The target is a DUF3024 domain-containing protein from an unclassified Shewanella.

Target sequence: MAISEFEIKRCEKELDKFIDEHRPPVHVRDQLDISYQIENQSVVLFEIRANFRNPSEKLDIPIAKATYVKTQKVWKIYWQKSDLKWHVYEPVATVKHLEDFLNVVGQNEYDCFFS

Starting binder: QEFTKAEKVQLAALERIAFKYLDNEEKAIKLAEKKAKSLSDDPKIVKRFKDYFNEFFEYLKARQ

In silico complex, binder last:
């Protein structure tokens, strides 16, 4: 079941703030930036990296995902390992609010995000 | 000669070291070598990763 349009706008406001607070300086952004996508019941954070040998080529590297579980009213937190698969983020598997997910990623206490 | 998709993800880890320690080249090189060795037991692949890191690090320095 998809996130409602009202809830999407609330999520976007929080996500836009996170991006603004954590994105690299403007002069770096052609080489490295961060962004998000809201897809169904999930929010995905990713890096955008240019290939410095071919700058028109850009790669989106997923960092973290939060999936809302409506029946439990929590967000499940995942990270992507080098196997390119999503794994539960064991140190903090669930949080109640999207802001809590963003704080967990921003703190990056165990260096899992961006590894 | 071209890196695989999996290797491109691994190269991002090296690029993050370069960005984080751009102002400390000695530390950046040391950490990049450690990371490259953790990613592969094959000395040829480790060398390719280290060569990539050195080229990328010089690229970032030139952009400053």
């Amino acid at each position: 079941m998809a996130i409602s349009e009202f809830e999407i706008k609330r999520c976007e406001k929080e996500l836009d703030k996170f991006i603004d607070e954590h994105r690299p300086p403007v002069h770096v952004r052609d080489q490295l930036d961060i962004s998000y996508q809201i897809e169904n019941q999930s929010v995905v954070l990713f890096e955008i990296r240019a290939n410095f040998r071919n700058p028109s080529e850009k790669l989106d590297i997923p960092i973290a995902k939060a999936t809302y579980v409506k029946t439990q009213k929590v967000w499940k937190i995942y990270w992507q390992k080098s196997d390119l698969k999503w794994h539960v983020y064991e140190p903090v598997a669930t949080v109640k609010h999207l802001e809590d997910f963003l704080n967990v990623v921003g703190q990056n206490e165990y260096d899992c995000f961006f590894s | 000669q071209e890196f695989t998709k999996a290797e491109k993800v691994q190269l991002a880890a090296l690029e993050r070291i370069a960005f984080k320690y751009l102002d400390n080249e000695e530390k950046a090189i040391k950490l990049a070598e450690k990371k490259a060795k953790s990613l592969s037991d094959d000395p040829k692949i480790v060398k390719r990763f280290k060569d990539y890191f050195n080229e990328f690090f010089e690229y970032l320095k030139a952009r400053q």

Every structure and outcome here comes from computation, and no affinity has been measured.

## Mutant 1

Applying p.Lys5Gln, p.Phe19Gln and p.Lys35Leu yields a binder predicted to be about equivalent to the starting design, which remains our template, the best design so far. Phe19 lies against the target's Val28 and Leu32, whereas Gln19 hydrogen-bonds to its Arg49. Position 5 leaves the target's Leu84, and position 35 loses a faint contact with its Ser115. Polar gains may offset the lost packing.

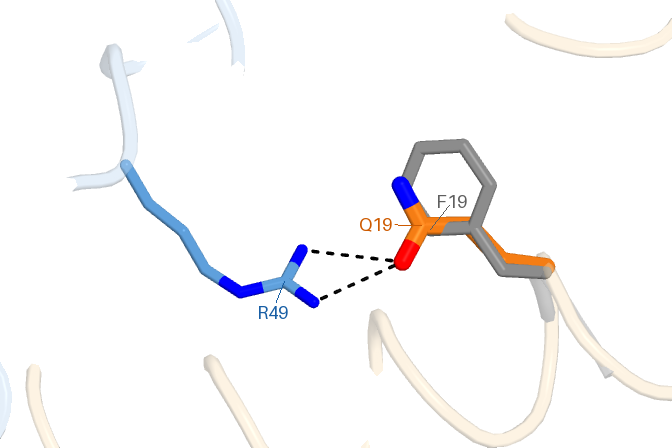
The p.Phe19Gln swap near target Arg49, with the old binder laid onto the new pose, the old side chain gray, the new one orange and target residues blue. Dashes in these pictures mark polar contacts in a single prediction; some don't hold up in repeat predictions, and the text doesn't count them.

## Mutant 2

The variant with p.Glu15Thr, p.Phe56Tyr and p.Tyr59His is predicted to bind far worse. It has no reliable placement, so we can only reason from the template. There, Glu15 forms a salt bridge with the target's Arg49, which threonine cannot do. Phe56 and Tyr59, on the binder's third helix, rest against the target's Gln31 and Phe52, where more polar rings may fit poorly.

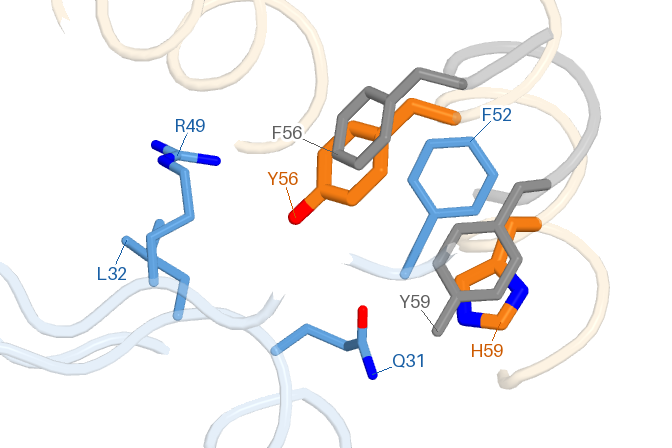
The p.Tyr59His and p.Phe56Tyr swaps with target Gln31, Leu32, Arg49 and Phe52.

## Mutant 3

With p.Arg16Lys, p.Phe56Leu and p.Arg63Leu, we have a much weaker predicted binder than the template. The model cannot dock it with confidence. The template's Arg16 pairs with the target's Glu47 and hydrogen-bonds to the backbone of its Phe114; lysine keeps the charge but has fewer hydrogen-bond donors. Leucine, meanwhile, cannot reproduce Arg63's salt bridge to the target's Asp30.

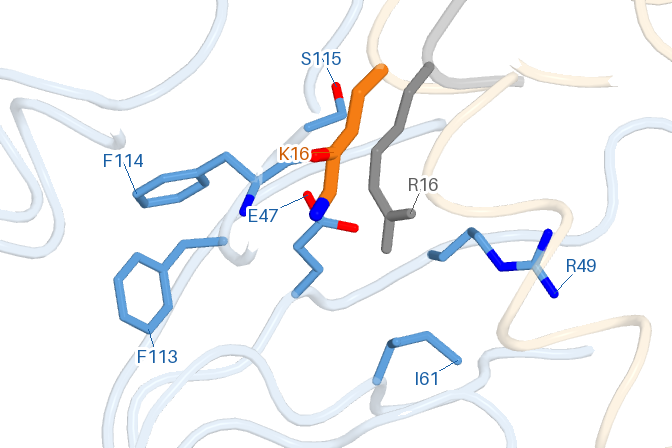
The p.Arg16Lys swap with target Glu47, Arg49 and Phe114.

## Mutant 4

One would expect p.Val9Thr, p.Ala12Leu and p.Tyr59Leu together to weaken binding greatly. No dependable complex emerges. In the template, Val9 meets the target's Leu84 and Ala12 sits against its Arg49. Threonine may be too polar for the first spot and leucine too large for the second, while Leu59 gives up an aromatic ring.

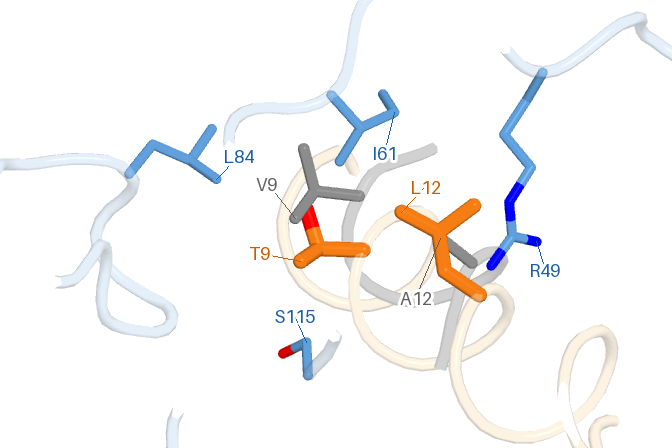
The p.Ala12Leu and p.Val9Thr swaps with target Arg49, Ile61, Leu84 and Ser115.

## Mutant 5

After p.Phe3Met, p.Arg16Met and p.Phe56Tyr, predicted affinity is far lower, and the binder's position is uncertain. Phe3 only grazes the target's Arg53, so suspicion falls on the other two swaps. Methionine has neither the charge nor the hydrogen-bond donors that Arg16 offers the target's Glu47 and Phe114.

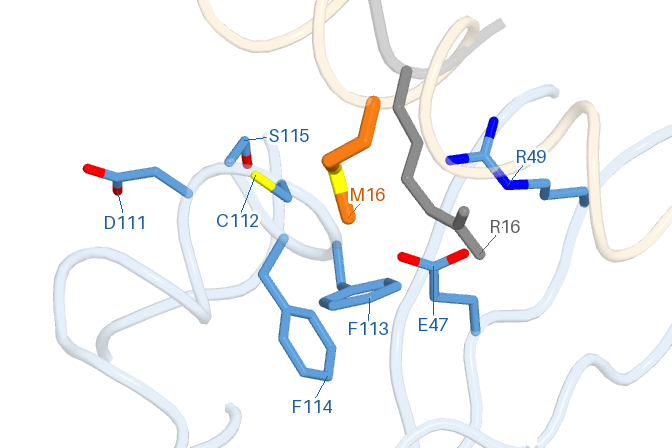
The p.Arg16Met swap with target Glu47, Arg49 and Phe114.

## Mutant 6

Combining p.Phe19Trp, p.Glu55Arg and p.Arg63Lys yields a much looser binder in the prediction. Trp19 keeps the target's Val28 and Leu32 and adds Gln31. But where Glu55 pairs with the target's Arg53, Arg55 puts two positive charges together, a plausible penalty. Lys63 lies against the target's Gln31, abandoning arginine's bonds to Asp30 and the His27 backbone.

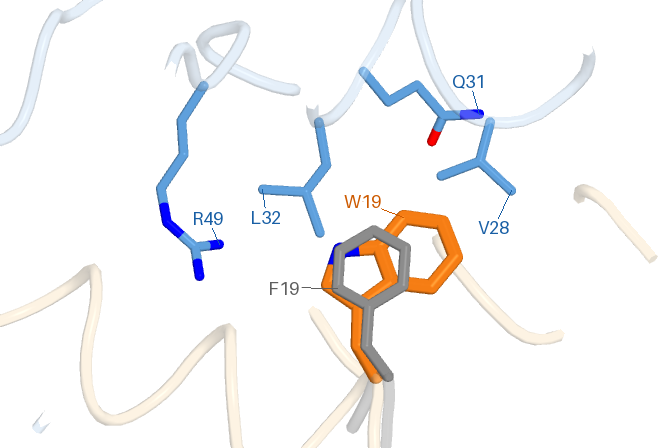
The p.Phe19Trp swap with target Val28, Gln31, Leu32 and Arg49.

## Mutant 7

The p.Lys8Met, p.Glu15Asn and p.Glu55Lys variant is expected to bind much worse. We get no trustworthy structure, but notice what these swaps remove: the binder's Lys8, Glu15 and Glu55 form salt bridges with the target's Glu57, Arg49 and Arg53, respectively. Two charges are neutralized and one reversed, so lost charge pairing is a reasonable explanation.

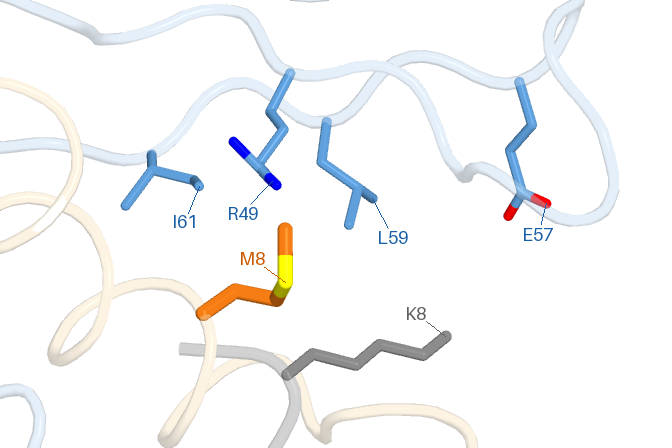
The p.Lys8Met swap with target Arg49, Glu57, Leu59 and Ile61.

## Mutant 8

The variant carrying p.Lys8Tyr, p.Glu55Leu and p.Phe56Leu is computed to be far weaker than the template. Its binding mode is unresolved. Uncharged side chains cannot sustain the salt bridges to the target's Glu57 and Arg53, and leucine offers its Phe52 less flat surface than the binder's Phe56 does.

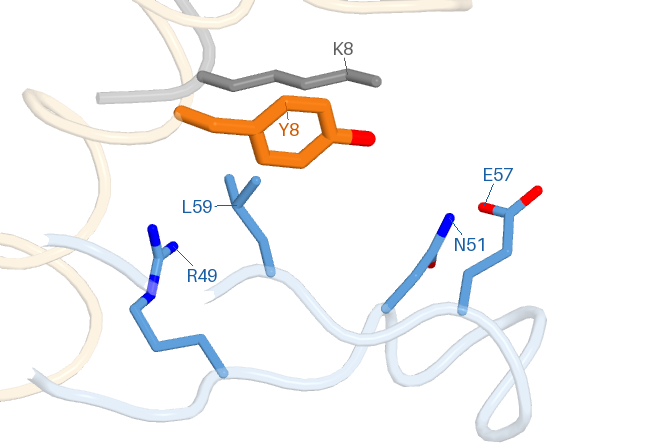
The p.Lys8Tyr swap with target Arg49, Asn51, Glu57 and Leu59.

## Mutant 9

With p.Lys8Glu, p.Ala12Leu and p.Arg16Phe, one would expect much weaker binding. The model settles on no convincing arrangement. All three lie on the binder's first helix: Glu8 would face a like charge in the target's Glu57, Leu12 might crowd its Arg49, and Phe16 would leave its Glu47 without a partner.

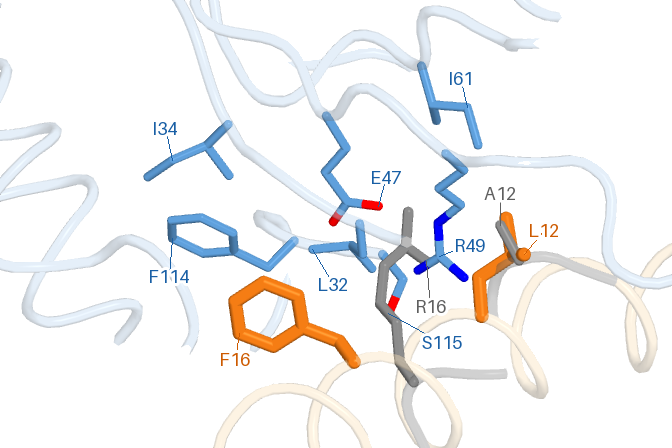
The p.Arg16Phe and p.Ala12Leu swaps with target Glu47, Arg49, Ile61 and Phe114.

## Mutant 10

After p.Lys8Tyr, p.Lys35Tyr and p.Tyr59Arg, computed affinity falls steeply, with no credible docking. Lys35 only brushes the target's Ser115, so the other swaps are likelier causes. Position 8 again loses its charge, and a flexible, charged arginine replaces the ring lying against the target's Gln31 and Phe52.

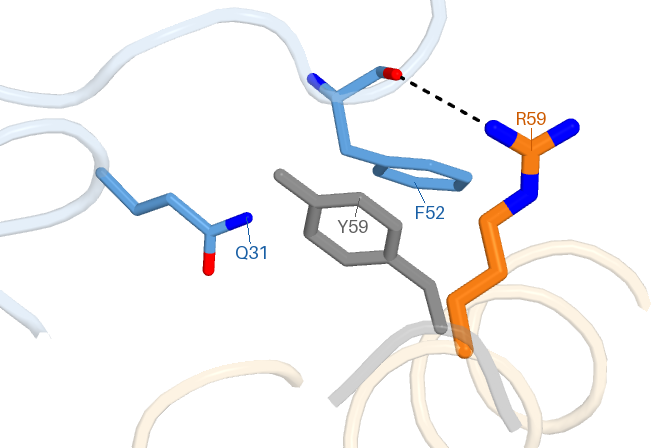
The p.Tyr59Arg swap with target Gln31 and Phe52.

## Mutant 11

Introducing p.Phe19Trp, p.Tyr52Lys and p.Tyr59Asn yields a far looser predicted binder. Its placement is unreliable. Both of the replaced tyrosines touch the target's Phe52, so that ring loses two aromatic neighbours at once. Lys52 could also repel the target's Arg53, and Trp19 adds bulk beside its Val28 and Leu32.

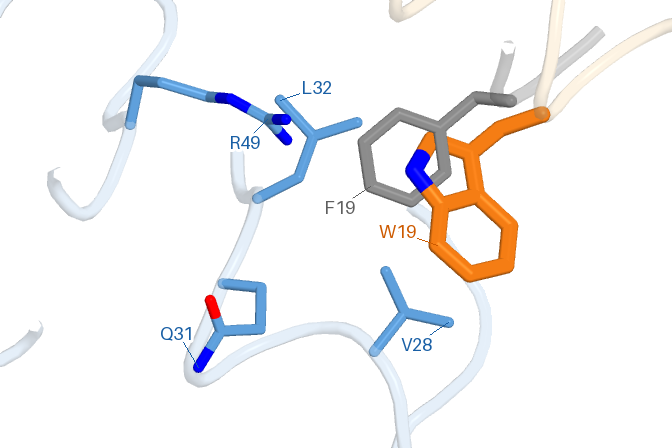
The p.Phe19Trp swap with target Val28, Gln31, Leu32 and Arg49.

## Mutant 12

The p.Glu15Asp, p.Phe19Ile and p.Arg63Lys variant is predicted to bind better, and it becomes the template. Each swap preserves its contacts with the target: Asp15 pairs with Arg49, Ile19 meets Val28 and Leu32, and Lys63 bonds to Asp30 and the His27 backbone.

The change is around the target's Arg49. It gains packing from the binder's Leu11 and a hydrogen bond from Tyr52, loses Ala12, and is no longer close to the positive Arg16. The binder's Tyr52 also leaves the target's Arg53. Shorter side chains may allow this better fit, though no one swap can take the credit.

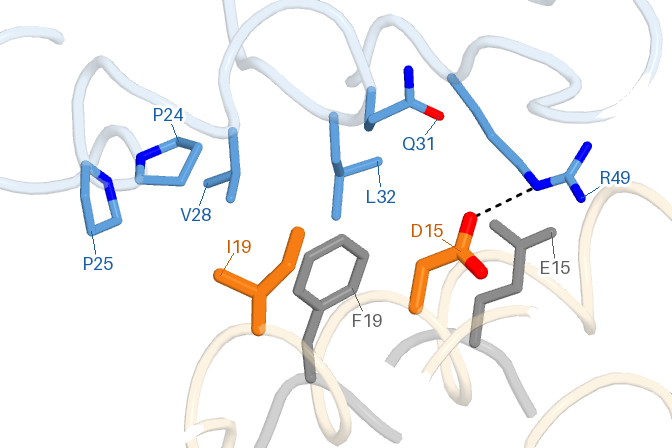
The p.Phe19Ile and p.Glu15Asp swaps with target Val28, Gln31, Leu32 and Arg49.

## Mutant 13

With p.Leu11Met, p.Asp15Glu and p.Phe56Tyr, the binder is predicted to be much weaker than the new template. No firm complex is found. The first two swaps alter side chains touching the target's Arg49. Glu15 is compatible with docking in the starting design, however, so I suspect Tyr56, now in its third mutant to fare this way.

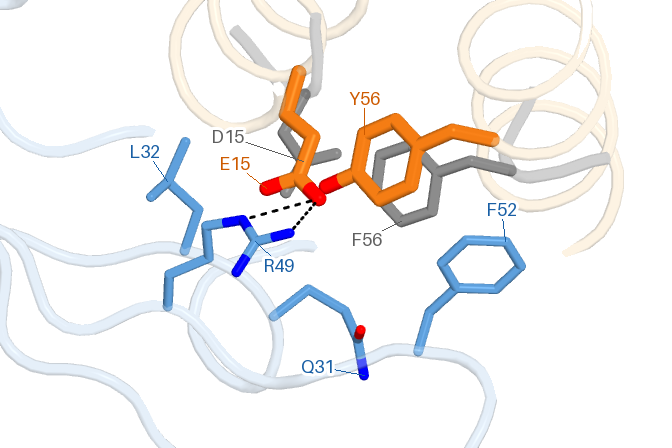
The p.Phe56Tyr and p.Asp15Glu swaps with target Gln31, Leu32, Arg49 and Phe52.

## Mutant 14

One would expect the p.Lys5Leu, p.Asn24Asp and p.Tyr59Phe variant to bind more tightly, and all three swaps pass into the template. Lys5 has no stable contact in the previous template, whereas Leu5 nestles against the target's Leu59 and Leu84. Phe59 loses the hydrogen bond to the target's Gln31 but still rests against Gln31 and Phe52, suggesting that the ring matters more than the hydroxyl. Position 24 has no lasting target contact either way. The added hydrophobic packing may explain the gain, but it is not tested alone.

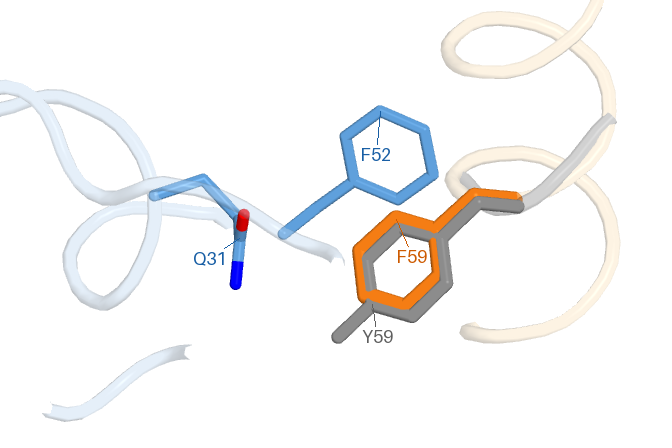
The p.Tyr59Phe swap with target Gln31 and Phe52.

## Mutant 15

After p.Tyr52Arg, p.Glu55Thr and p.Gln64Met, predicted affinity is much lower, and the model cannot place the binder securely. The template's Tyr52 hydrogen-bonds to the target's Arg49 and touches its Phe52. Arginine would bring positive charge to an already positive patch, just as Thr55 removes the acid paired with the target's Arg53. Gln64 is peripheral, skimming the target's His27.

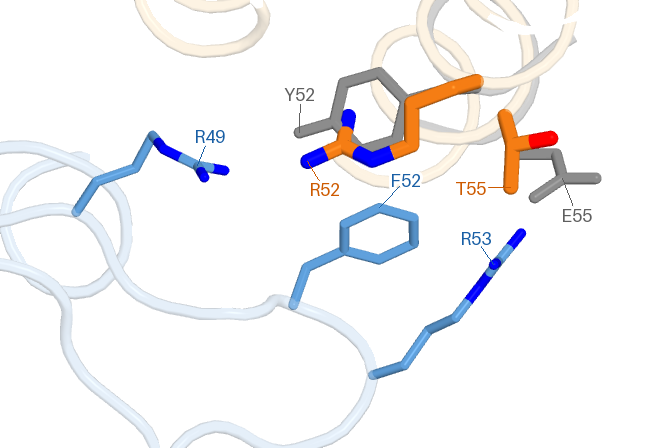
The p.Tyr52Arg and p.Glu55Thr swaps with target Arg49, Phe52 and Arg53.

## Mutant 16

Together, p.Leu5Phe, p.Glu55Ser and p.Leu60Ala yield a far looser modelled binder. Phe5 keeps the target's Leu59 and Leu84, while Ala60 loses light contacts with its Val28 and Gln31. Ser55 hydrogen-bonds to the target's Arg53, but gives up the salt bridge and the contact with Phe52. A neutral hydrogen bond may be a poor substitute here.

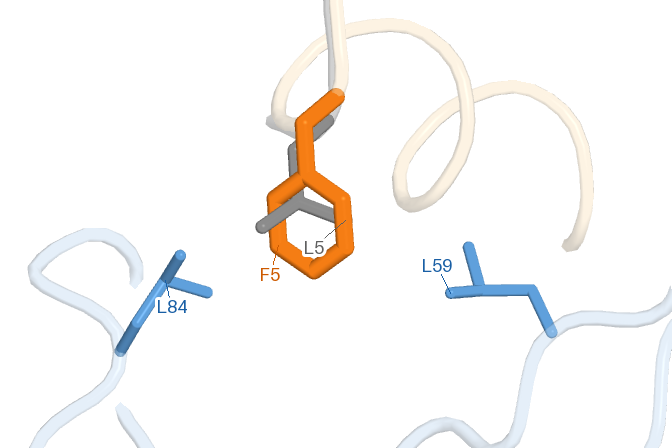
The p.Leu5Phe swap with target Leu59 and Leu84.

## Mutant 17

The p.Val9Ile, p.Leu11Phe and p.Ile19Val variant is predicted to bind worse. Ile9 adds the target's Leu84 to its contact with Ile61, and Val19 retains Val28 and Leu32. Phe11, though, hardly reaches the target's Arg49, which the binder's Ala12 now touches. Losing Leu11's fit, or a carbon at position 19, may matter, but the contacts do not clearly explain the decline.

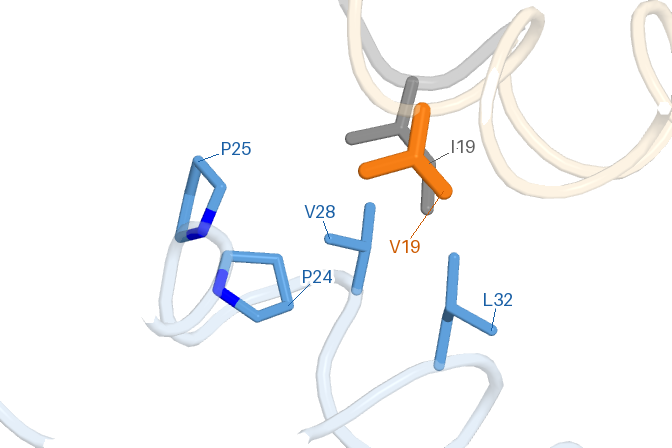
The p.Ile19Val swap with target Pro24, Pro25, Val28 and Leu32.

## Mutant 18

The variant with p.Leu5Arg, p.Arg16Val and p.Phe56Trp is a much weaker predicted binder than the template. Arg5 trades the target's Leu59 for a hydrogen bond to its Asp60 backbone, and Trp56 keeps Gln31 and Phe52. Val16 still touches the target's Phe114, but loses the backbone hydrogen bond, the Glu47 salt bridge and the Leu32 contact. That looks the most costly change, and the binder's Lys35 also releases the target's Ser115 backbone.

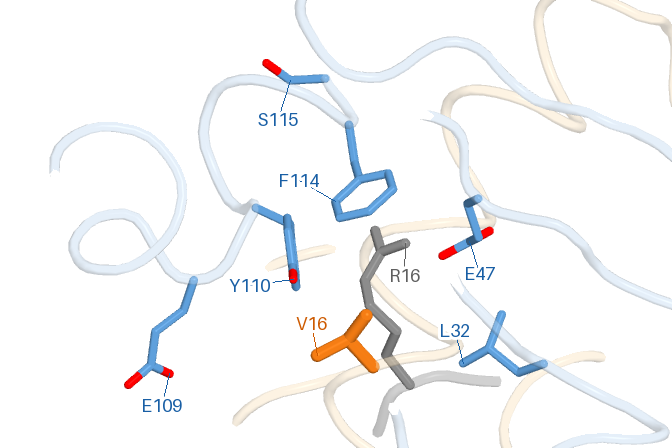
The p.Arg16Val swap with target Leu32, Glu47, Phe114 and Ser115.

## Mutant 19

With p.Ala13His, p.Asp15Glu and p.Gln64Met, one would expect far weaker binding. Locally, things look reasonable: His13 hydrogen-bonds to the target's Ser115 backbone, Glu15 pairs with its Arg49, and Met64 lies against its His27. Yet the binder's Lys35 loses its own bond to Ser115, Leu11 leaves Arg49, and Arg16 sits less snugly against Glu47. The larger side chains may make their contacts by displacing better ones.

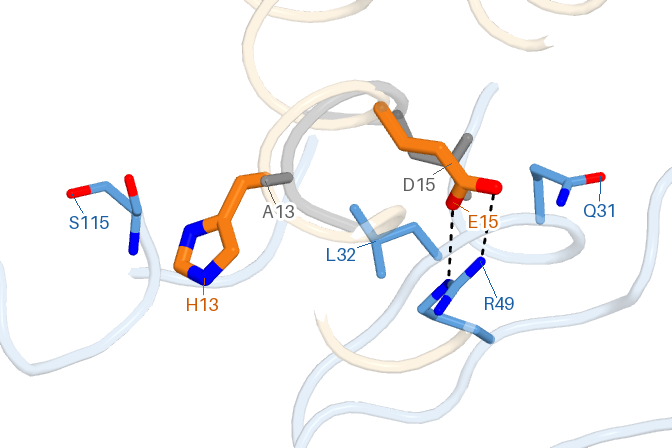
The p.Asp15Glu and p.Ala13His swaps with target Gln31, Leu32, Arg49 and Ser115.

## What the target wants

The best design is mutant 14, carrying p.Lys5Leu, p.Glu15Asp, p.Phe19Ile, p.Asn24Asp, p.Tyr59Phe and p.Arg63Lys. It is predicted to bind far better than the start, with a confidently modelled interface.

Final binder: QEFTLAEKVQLAALDRIAIKYLDDEEKAIKLAEKKAKSLSDDPKIVKRFKDYFNEFFEFLKAKQ

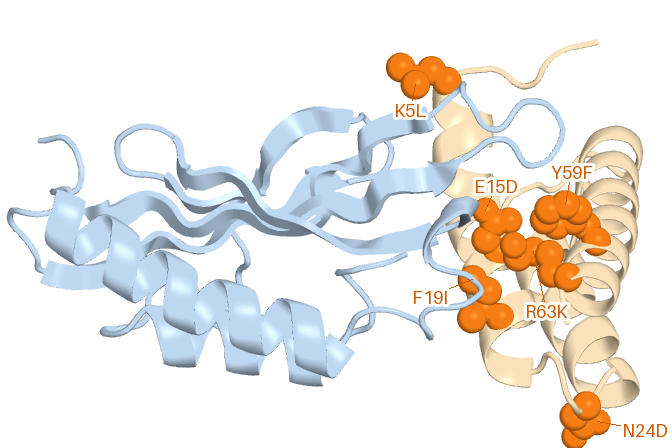
The whole final complex, with the target pale blue, the binder pale orange and side chains that differ from the start as orange spheres.

Because the swaps come in threes, each preference is an inference. The predictions favor matched charges: the binder's Lys8, Asp15, Arg16, Glu55 and Lys63 opposite the target's Glu57, Arg49, Glu47, Arg53 and Asp30, respectively. Every mutant that replaces Lys8, Arg16 or Glu55 is predicted to fare far worse, even with lysine at 16.

Along the first helix, the predictions favor modest aliphatic side chains: Leu5 against the target's Leu59 and Leu84, Val9 against Ile61, Leu11 against Arg49, and Ile19 against Val28 and Leu32. On the third helix, they favor the rings of Tyr52, Phe56 and Phe59 around the target's Phe52. Position 59 can do without its hydroxyl, while every replacement tried at 56 accompanies a large predicted loss.

What the predictions suggest avoiding is extra bulk at binder positions 12, 13 and 19, positive charge at 52 or 55, non-aromatic side chains at 59, and new contacts bought at the cost of these salt bridges.